# Side-chain requirements of a minibinder against a Sulfolobaceae histidine kinase

The surface covered by the binder lay on a histidine kinase from Sulfolobaceae, represented here by what may be a single domain. It comprised a largely hydrophobic helical face, the edge of neighbouring strands and loops, and the C-terminal tail.

Target sequence: MSIKELITKEPITVSYSSSIKDAAKLMRKYNVGSLLVIRDGNAVGIVTERDIIQAISDDIELNESVSRIMSTNLITAESTMDEGDAALLMVNKKIRHLVVTENGKIIGVISLRDIAKILGLETTDTSIW

Starting sequence of the 63-residue minibinder: SLRAHEDMARMAYQHMKDKGVLTDALAKMYNDAFAIKDKKEREAALIKFLIYYAEKMPREFSY

Co-folded model of the target and the binder:
């Protein structure tokens, strides 16, 4: 299937100058694991729930800017990419969140968990873990 | 391609083994995937294994 089919809404964004705490609030409000970081109308990074947990572990104050903890090497894929190829790309690039583009425009962010759901990996078999 | 998925699965298996996080259940999943004769089914099973690899290796993934 096309990874476009995994995108149900516009990506949730946060300003590069917003606090880590504000980012956490947005993630909870919109039930998302990542936010695109925007500066002057451009996507300049991505911040994830795991980035926030890491920041807390490193004693970074939550009033600090998200730009302190964001990743700036954004990997993108076209909306027409197959989900298997997208999963392979994400593992190869060591990322769990993939920015999806269509006609030069970001249309969403998908995760390995999104792909797992369509593959039926949300099993009750806990022995795997 | 199927070969690309197989190569990546072999790398992921060894990486988890080297880090001491390869469980018996994950090792079985890996071996079962490679035993599948149908190429499309094998590719799908290998993708499932790779997603579990990403979950077991949180510090190895940047975002």
């Amino acid at each position: 299937m096309s990874i476009k089919e995994l995108i149900t809404k516009e990506p949730i964004t946060v300003s590069y100058s917003s606090s880590i705490k504000d980012a956490a609030k947005l993630m909870r409000k919109y039930n998302v694991g990542s936010l695109l970081v925007i500066r002057d109308g451009n996507a300049v990074g991505i911040v994830t729930e795991r980035d926030i947990i890491q920041a807390i572990s490193d004693d970074i104050e939550l009033n600090e800017s998200v730009s302190r903890i964001m990743s700036t090497n954004l990997i993108t894929a076209e909306s027409t990419m197959d989900e298997g190829d997208a999963a392979l790309l994400m593992v190869n690039k060591k990322i769990r969140h993939l920015v999806v583009t269509e006609n030069g425009k970001i249309i969403g962010v998908i995760s390995l968990r999104d792909i797992a759901k369509i593959l039926g990996l949300e099993t009750t078999d806990t022995s795997i873990w | 391609s199927l070969r690309a998925h197989e190569d990546m699965a072999r790398m992921a298996y060894q990486h988890m083994k080297d880090k001491g996080v390869l469980t018996d259940a994950l090792a079985k999943m890996y071996n079962d995937a490679f035993a599948i004769k149908d190429k499309k089914e094998r590719e799908a099973a290998l993708i499932k294994f790779l997603i579990y690899y990403a979950e077991k290796m949180p510090r190895e993934f940047s975002y």

In the starting design, the binder's first and third helices lay against target residues including L88, V91 and L119. Its second helix met the target's tail, while its C-terminal loop ran alongside target residues K94 to H97. All structures and outcomes described here were computed, and none was confirmed by experiment. Each round introduced a single mutation into the best design so far.

## 1. A54Q

Predicted binding to the target fell sharply after A54Q, and alanine was retained. Near the end of the third helix, A54 had hydrogen-bonded through its backbone to target R96. Glutamine rested against target R96 and L112 but lost that bond, suggesting that a longer side chain obstructed the close approach of the backbone.

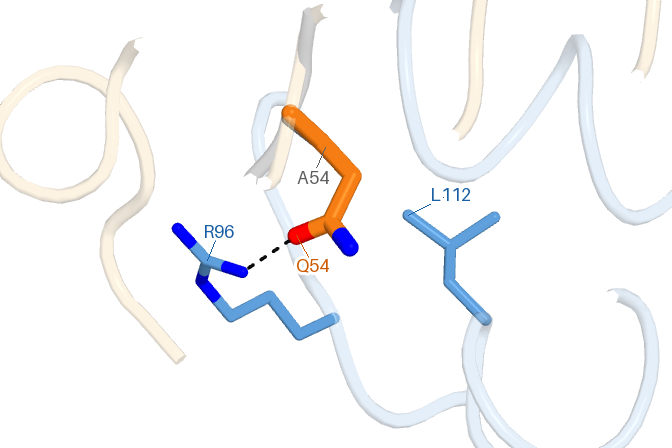
A54Q beside target R96 and L112, with the old side chain in gray, the new one in orange and target residues in blue. Throughout, dashed lines are the polar contacts of just the one model drawn; the text follows the consensus of the predictions, so the two can differ.

## 2. K48E

The K48E variant was predicted to perform worse than the best design so far and was discarded. On the third helix, K48 had lain against target L119 and L121 and hydrogen-bonded to the L119 backbone. Glutamate kept only the L121 contact, probably because it is shorter and cannot donate a hydrogen bond to a backbone carbonyl.

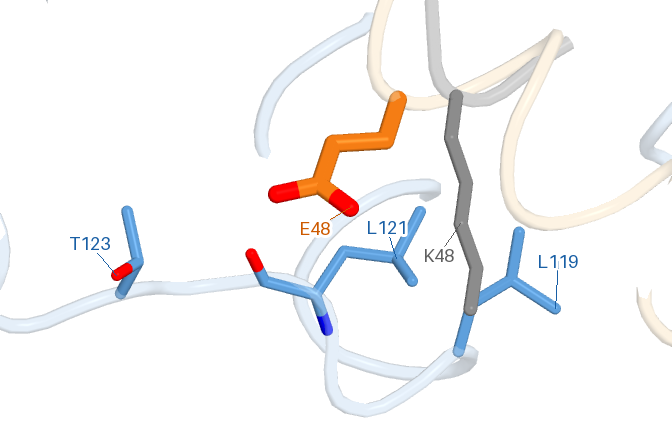
K48E with target L119, L121 and T123.

## 3. M57D

Applied to this binder, M57D was predicted to be detrimental, so methionine stayed. The backbone hydrogen bond from this loop position to target R96 disappeared, and binder T23, A25 and L26 lost their contacts with target I128. Such distant losses suggested that the short, charged aspartate had altered how the binder sat on the target.

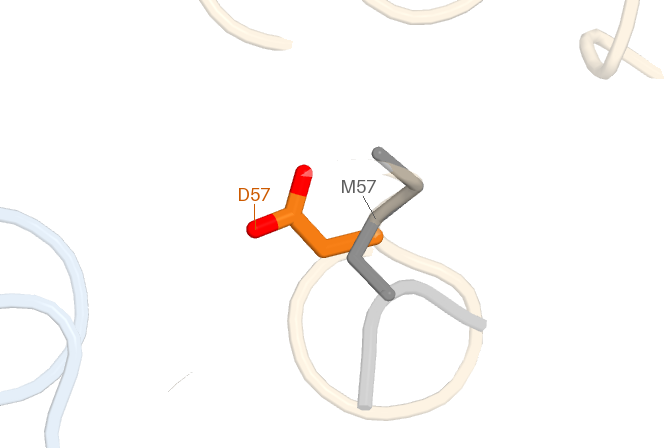
M57D, with no target residue near enough to be drawn.

## 4. A54L

Modelled binding was greatly reduced after A54L, which was rejected. Whereas the backbone of A54 had bonded to target R96, the leucine variant could not be placed reliably on the target. Since polar glutamine and nonpolar leucine both fared badly, size was the likelier problem.

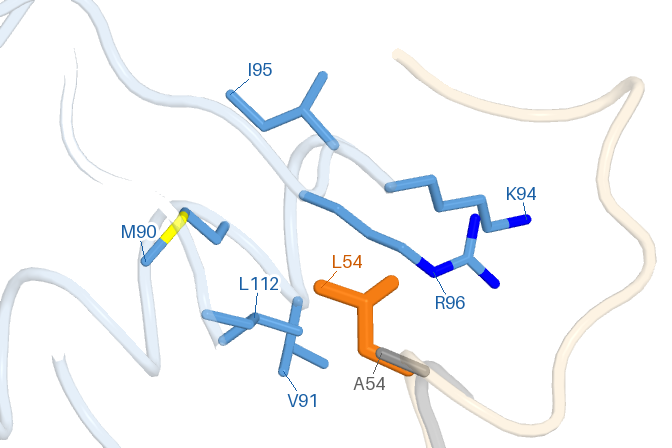
A54L with target M90, V91, K94, I95, R96 and L112.

## 5. Y53Q

Against the target, the Y53Q variant was computed to perform far worse, and tyrosine was kept. Y53, on the third helix, had rested against target V91, but with glutamine the binding arrangement became uncertain. A flexible amide presumably could not replace the broad ring on this hydrophobic spot.

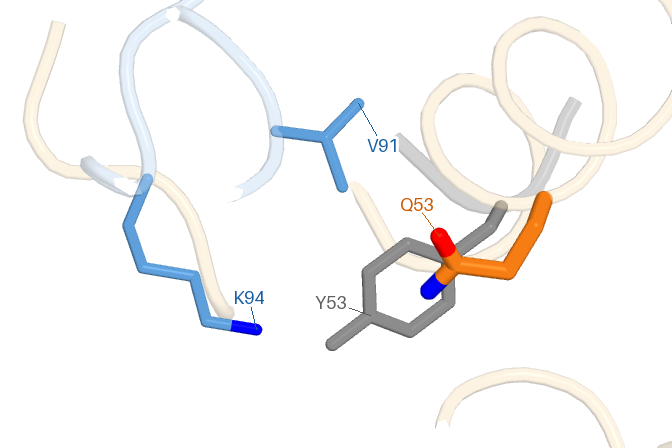
Y53Q with target V91 and K94.

## 6. F61Y

F61Y was predicted to harm binding and was not carried forward. In the C-terminal loop, either ring nestled among target V91, K94, I95 and R96, and in the variant binder H5 also gained packing against target G84. These contacts did not explain the decline, although a hydroxyl group can be costly to bury.

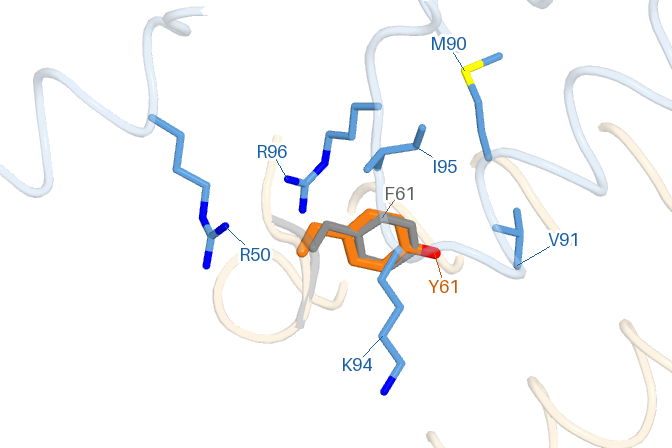
F61Y with target R50, M90, V91, K94, I95 and R96.

## 7. F61P

Expected binding dropped steeply after F61P, leaving the starting design in place. The phenylalanine had been seated against target V91 and K94 to R96, whereas the proline variant gave no dependable complex. Proline both removes the aromatic ring and constrains the backbone, and either could have unsettled the loop.

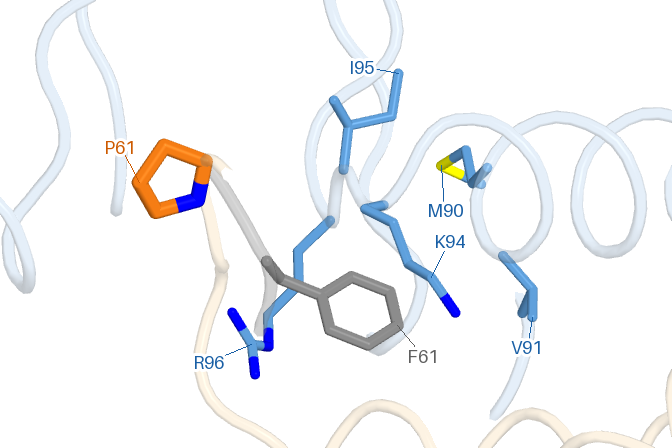
F61P laid onto the earlier design's pose, with target M90, V91, K94, I95 and R96.

## 8. E43K

The E43K variant was predicted to outperform the starting design and became the best design so far. E43, on the third helix, had made no lasting contact with the target, but lysine formed a salt bridge with target D82. The charge reversal probably suited this acidic patch, which also included target D85.

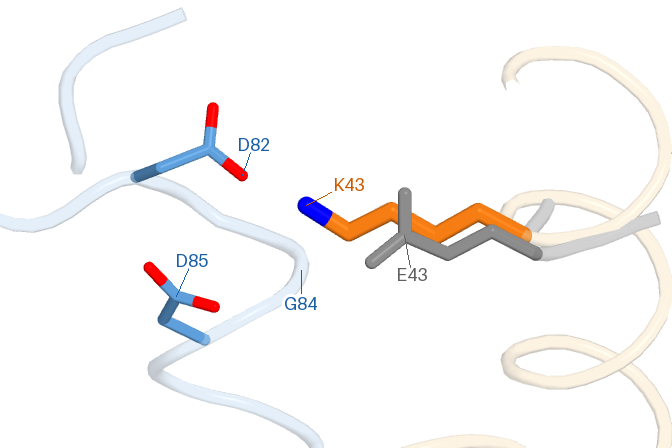
E43K with target D82, G84 and D85.

## 9. A44R

Added to the E43K design, A44R was predicted to be neutral and was not adopted. Alanine at this third-helix position had no consistent target partner, while arginine reached target L119 and hydrogen-bonded to its backbone. The cost of ordering a long, flexible side chain may have offset the new contacts.

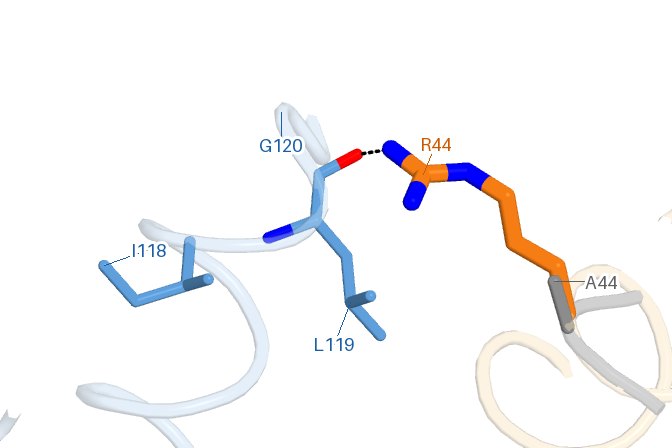
A44R with target I118, L119 and G120.

## 10. Y63F

Computed binding was much weaker after Y63F, so the terminal tyrosine remained. Phenylalanine preserved the packing against target I46, S71, I95 and H97, as well as the backbone pairing with target R96 and H97. It lost the hydrogen bonds to the backbone of target N73 and I75, implying that the tyrosine hydroxyl was an important anchor.

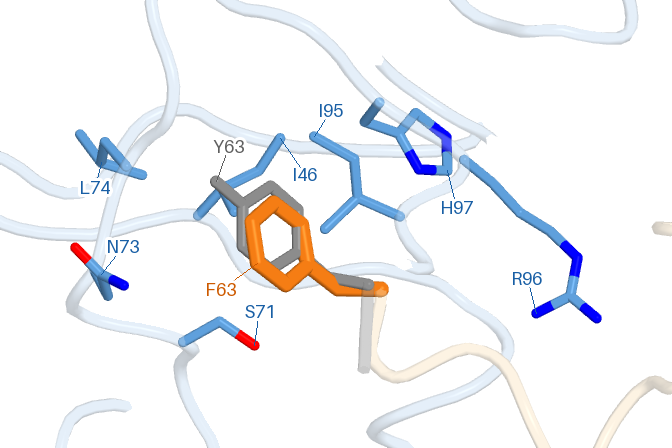
Y63F with target I46, S71, N73, L74, I95, R96 and H97.

## 11. Y53G

In the prediction, the Y53G variant performed far worse than the best design so far and was dropped. Glycine removed the ring that had covered target V91, and no well-defined complex emerged. As with glutamine, lost packing was a plausible cause, perhaps compounded by glycine's tendency to destabilise helices.

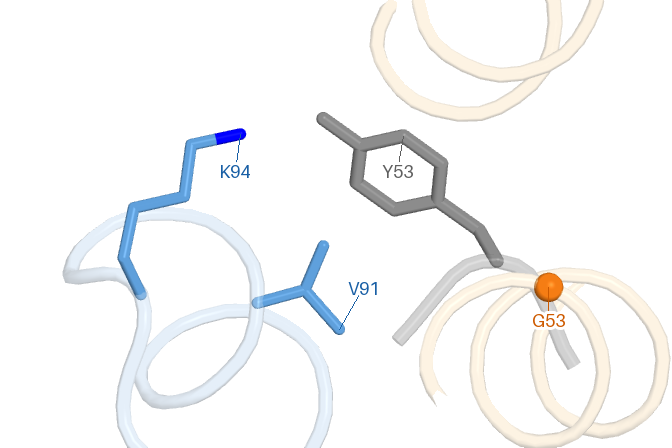
Y53G with target V91 and K94.

## 12. K56L

K56L was expected to be detrimental to binding, and lysine was retained. Both residues contacted target W129 from the end of the third helix, but binder T23 lost its hydrogen bond to the backbone of target I128. The local contacts offered no explanation, though the target's tail may have shifted.

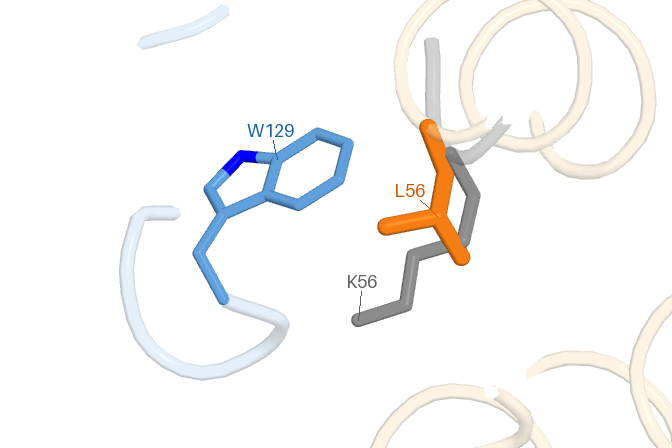
K56L with target W129.

## 13. Y53W

After Y53W, predicted binding was greatly diminished, and the mutation was set aside. Tryptophan kept the contact with target V91 and added target K94, while the backbone of binder M57 gained a bond to target R96. However, binder T23 and A25 parted from target I128, and binder K56 from target W129. The larger ring may have disturbed the overall fit.

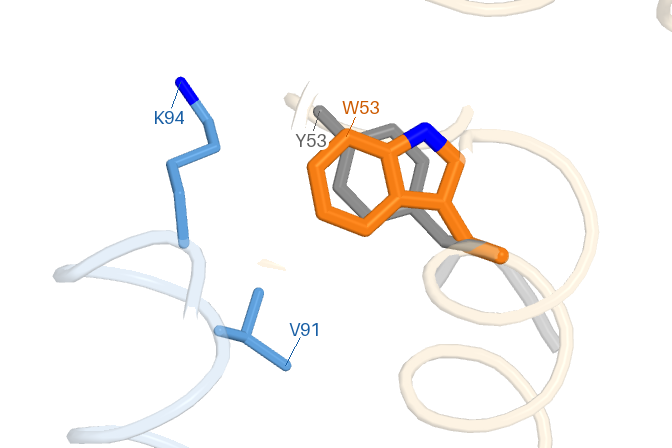
Y53W with target V91 and K94.

## 14. Y52K

The Y52K variant was modelled as binding better than the best design so far, and the mutation was carried forward with E43K. In the preceding design, Y52 on the third helix had leaned on target I128. Lysine instead lay along target L121 and hydrogen-bonded to the backbone of target E122.

Binder E55 also gained hydrogen bonds to the backbone and side chain of target T124, while binder T23, A25 and M29 released target I128. Polar bonds to the earlier part of the tail apparently outweighed the contacts lost near its tip.

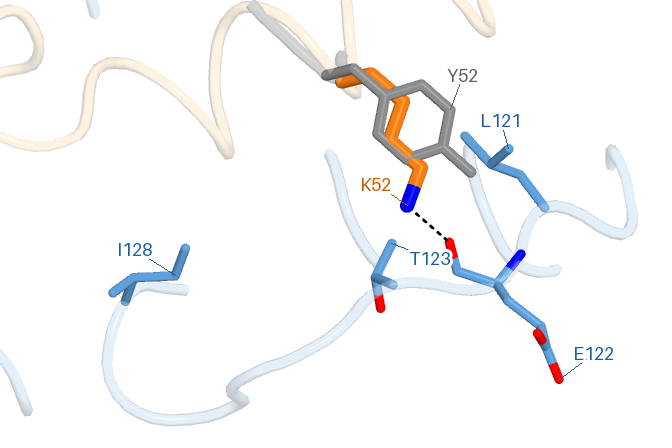
Y52K with target L121, E122, T123 and I128.

## 15. Y53W alongside K52

Applied to the binder now carrying K52, Y53W was again predicted to be strongly detrimental and was rejected. Tryptophan once more added target K94 to the V91 contact, this time with no losses elsewhere. The tail contacts lost in round 13 were therefore unlikely to be the whole explanation. The bulkier ring may simply have fitted poorly, although the contacts did not show how.

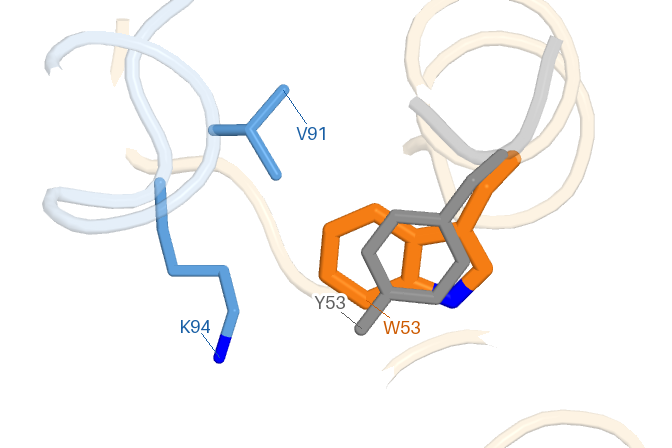
Y53W with target V91 and K94.

## 16. A4E

Modelled binding was essentially unchanged after A4E, and alanine stayed. Both side chains only grazed target L88 from the first helix, so the position was probably too peripheral for the added charge to matter.

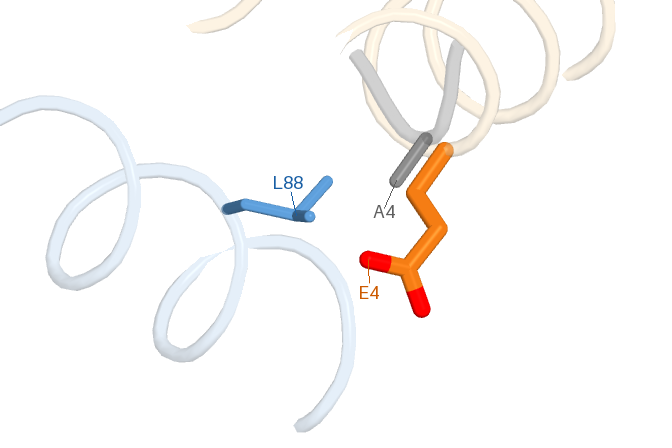
A4E with target L88.

## 17. I47T

Against the target, the I47T variant was predicted to perform better, and the mutation joined E43K and Y52K. Threonine retained isoleucine's contacts from the third helix to target G84 and L119, and binder K43 now also touched target G84. The smaller side chain may have let the helix settle more snugly over this glycine.

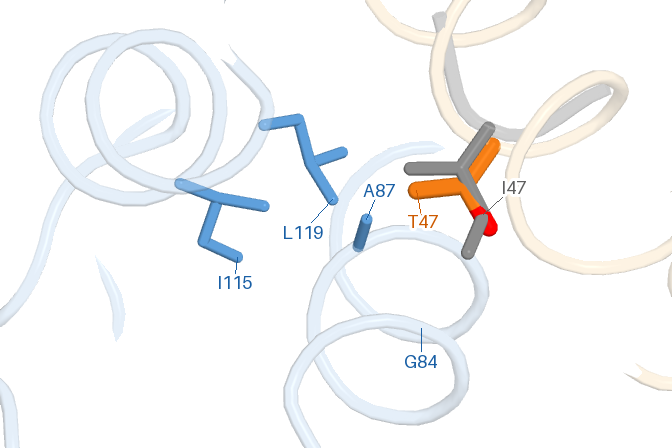
I47T with target G84, A87, I115 and L119.

## 18. M8L

M8L was predicted to be neutral for binding and was not kept. Like methionine, leucine reached from the first helix to target L88, V91 and N92, suggesting that either hydrophobic side chain could serve. Binder K48 lost its hydrogen bond to the target L119 backbone without evident cost, so that bond alone may not explain the effect of K48E.

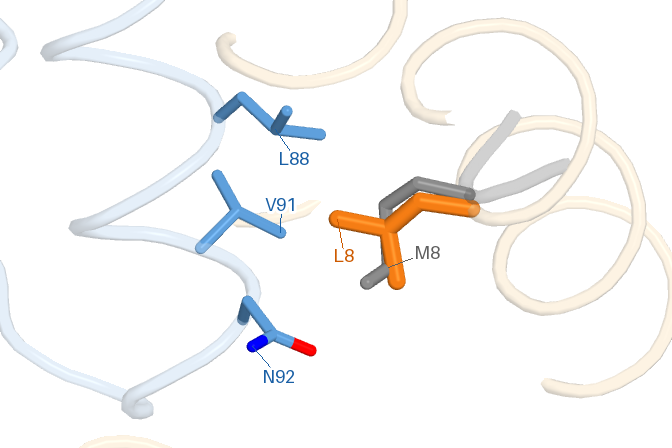
M8L with target L88, V91 and N92.

## The resulting design and the target's preferences

The best design overall combined E43K, Y52K and I47T, and its predicted binding was far better than that of the starting design.

Final sequence: SLRAHEDMARMAYQHMKDKGVLTDALAKMYNDAFAIKDKKERKAALTKFLIKYAEKMPREFSY

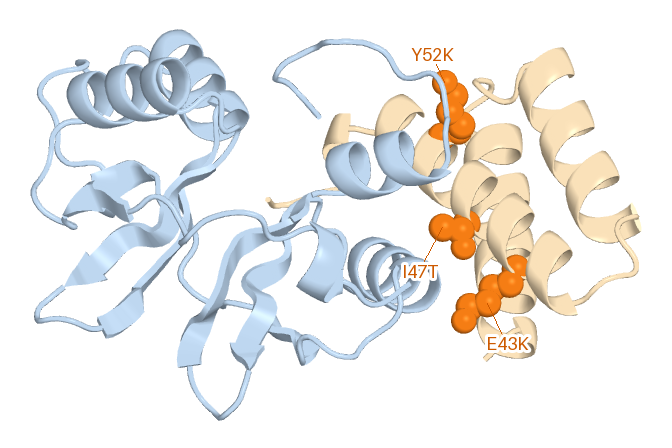
The whole final complex, with the target in pale blue, the binder in pale orange and side chains that differ from the start as orange spheres.

The final interface was modelled with confidence and rested mainly on the binder's third helix and C-terminal loop. Along the helix, the predictions favored lysine at 43, which ultimately paired with both target D82 and D85, and a compact threonine at 47 over target G84. They also favored lysines at 48 and 52, able to lie against target leucines while bonding to the nearby backbone. Binder L50 and I51 supplied hydrophobic packing, and binder H5 and E55 hydrogen bonds, though none of these was varied.

The most demanding binder positions called for tyrosine at 53 against target V91, a small alanine at 54, phenylalanine at 61, and tyrosine at 63 with its hydroxyl bonded to the target backbone. Positions 4, 8 and 44 tolerated the replacements tried. The predictions argued against acidic residues at 48 or 57, leucine at 56, added bulk at 54, and even conservative exchanges of the aromatic residues at 53, 61 and 63.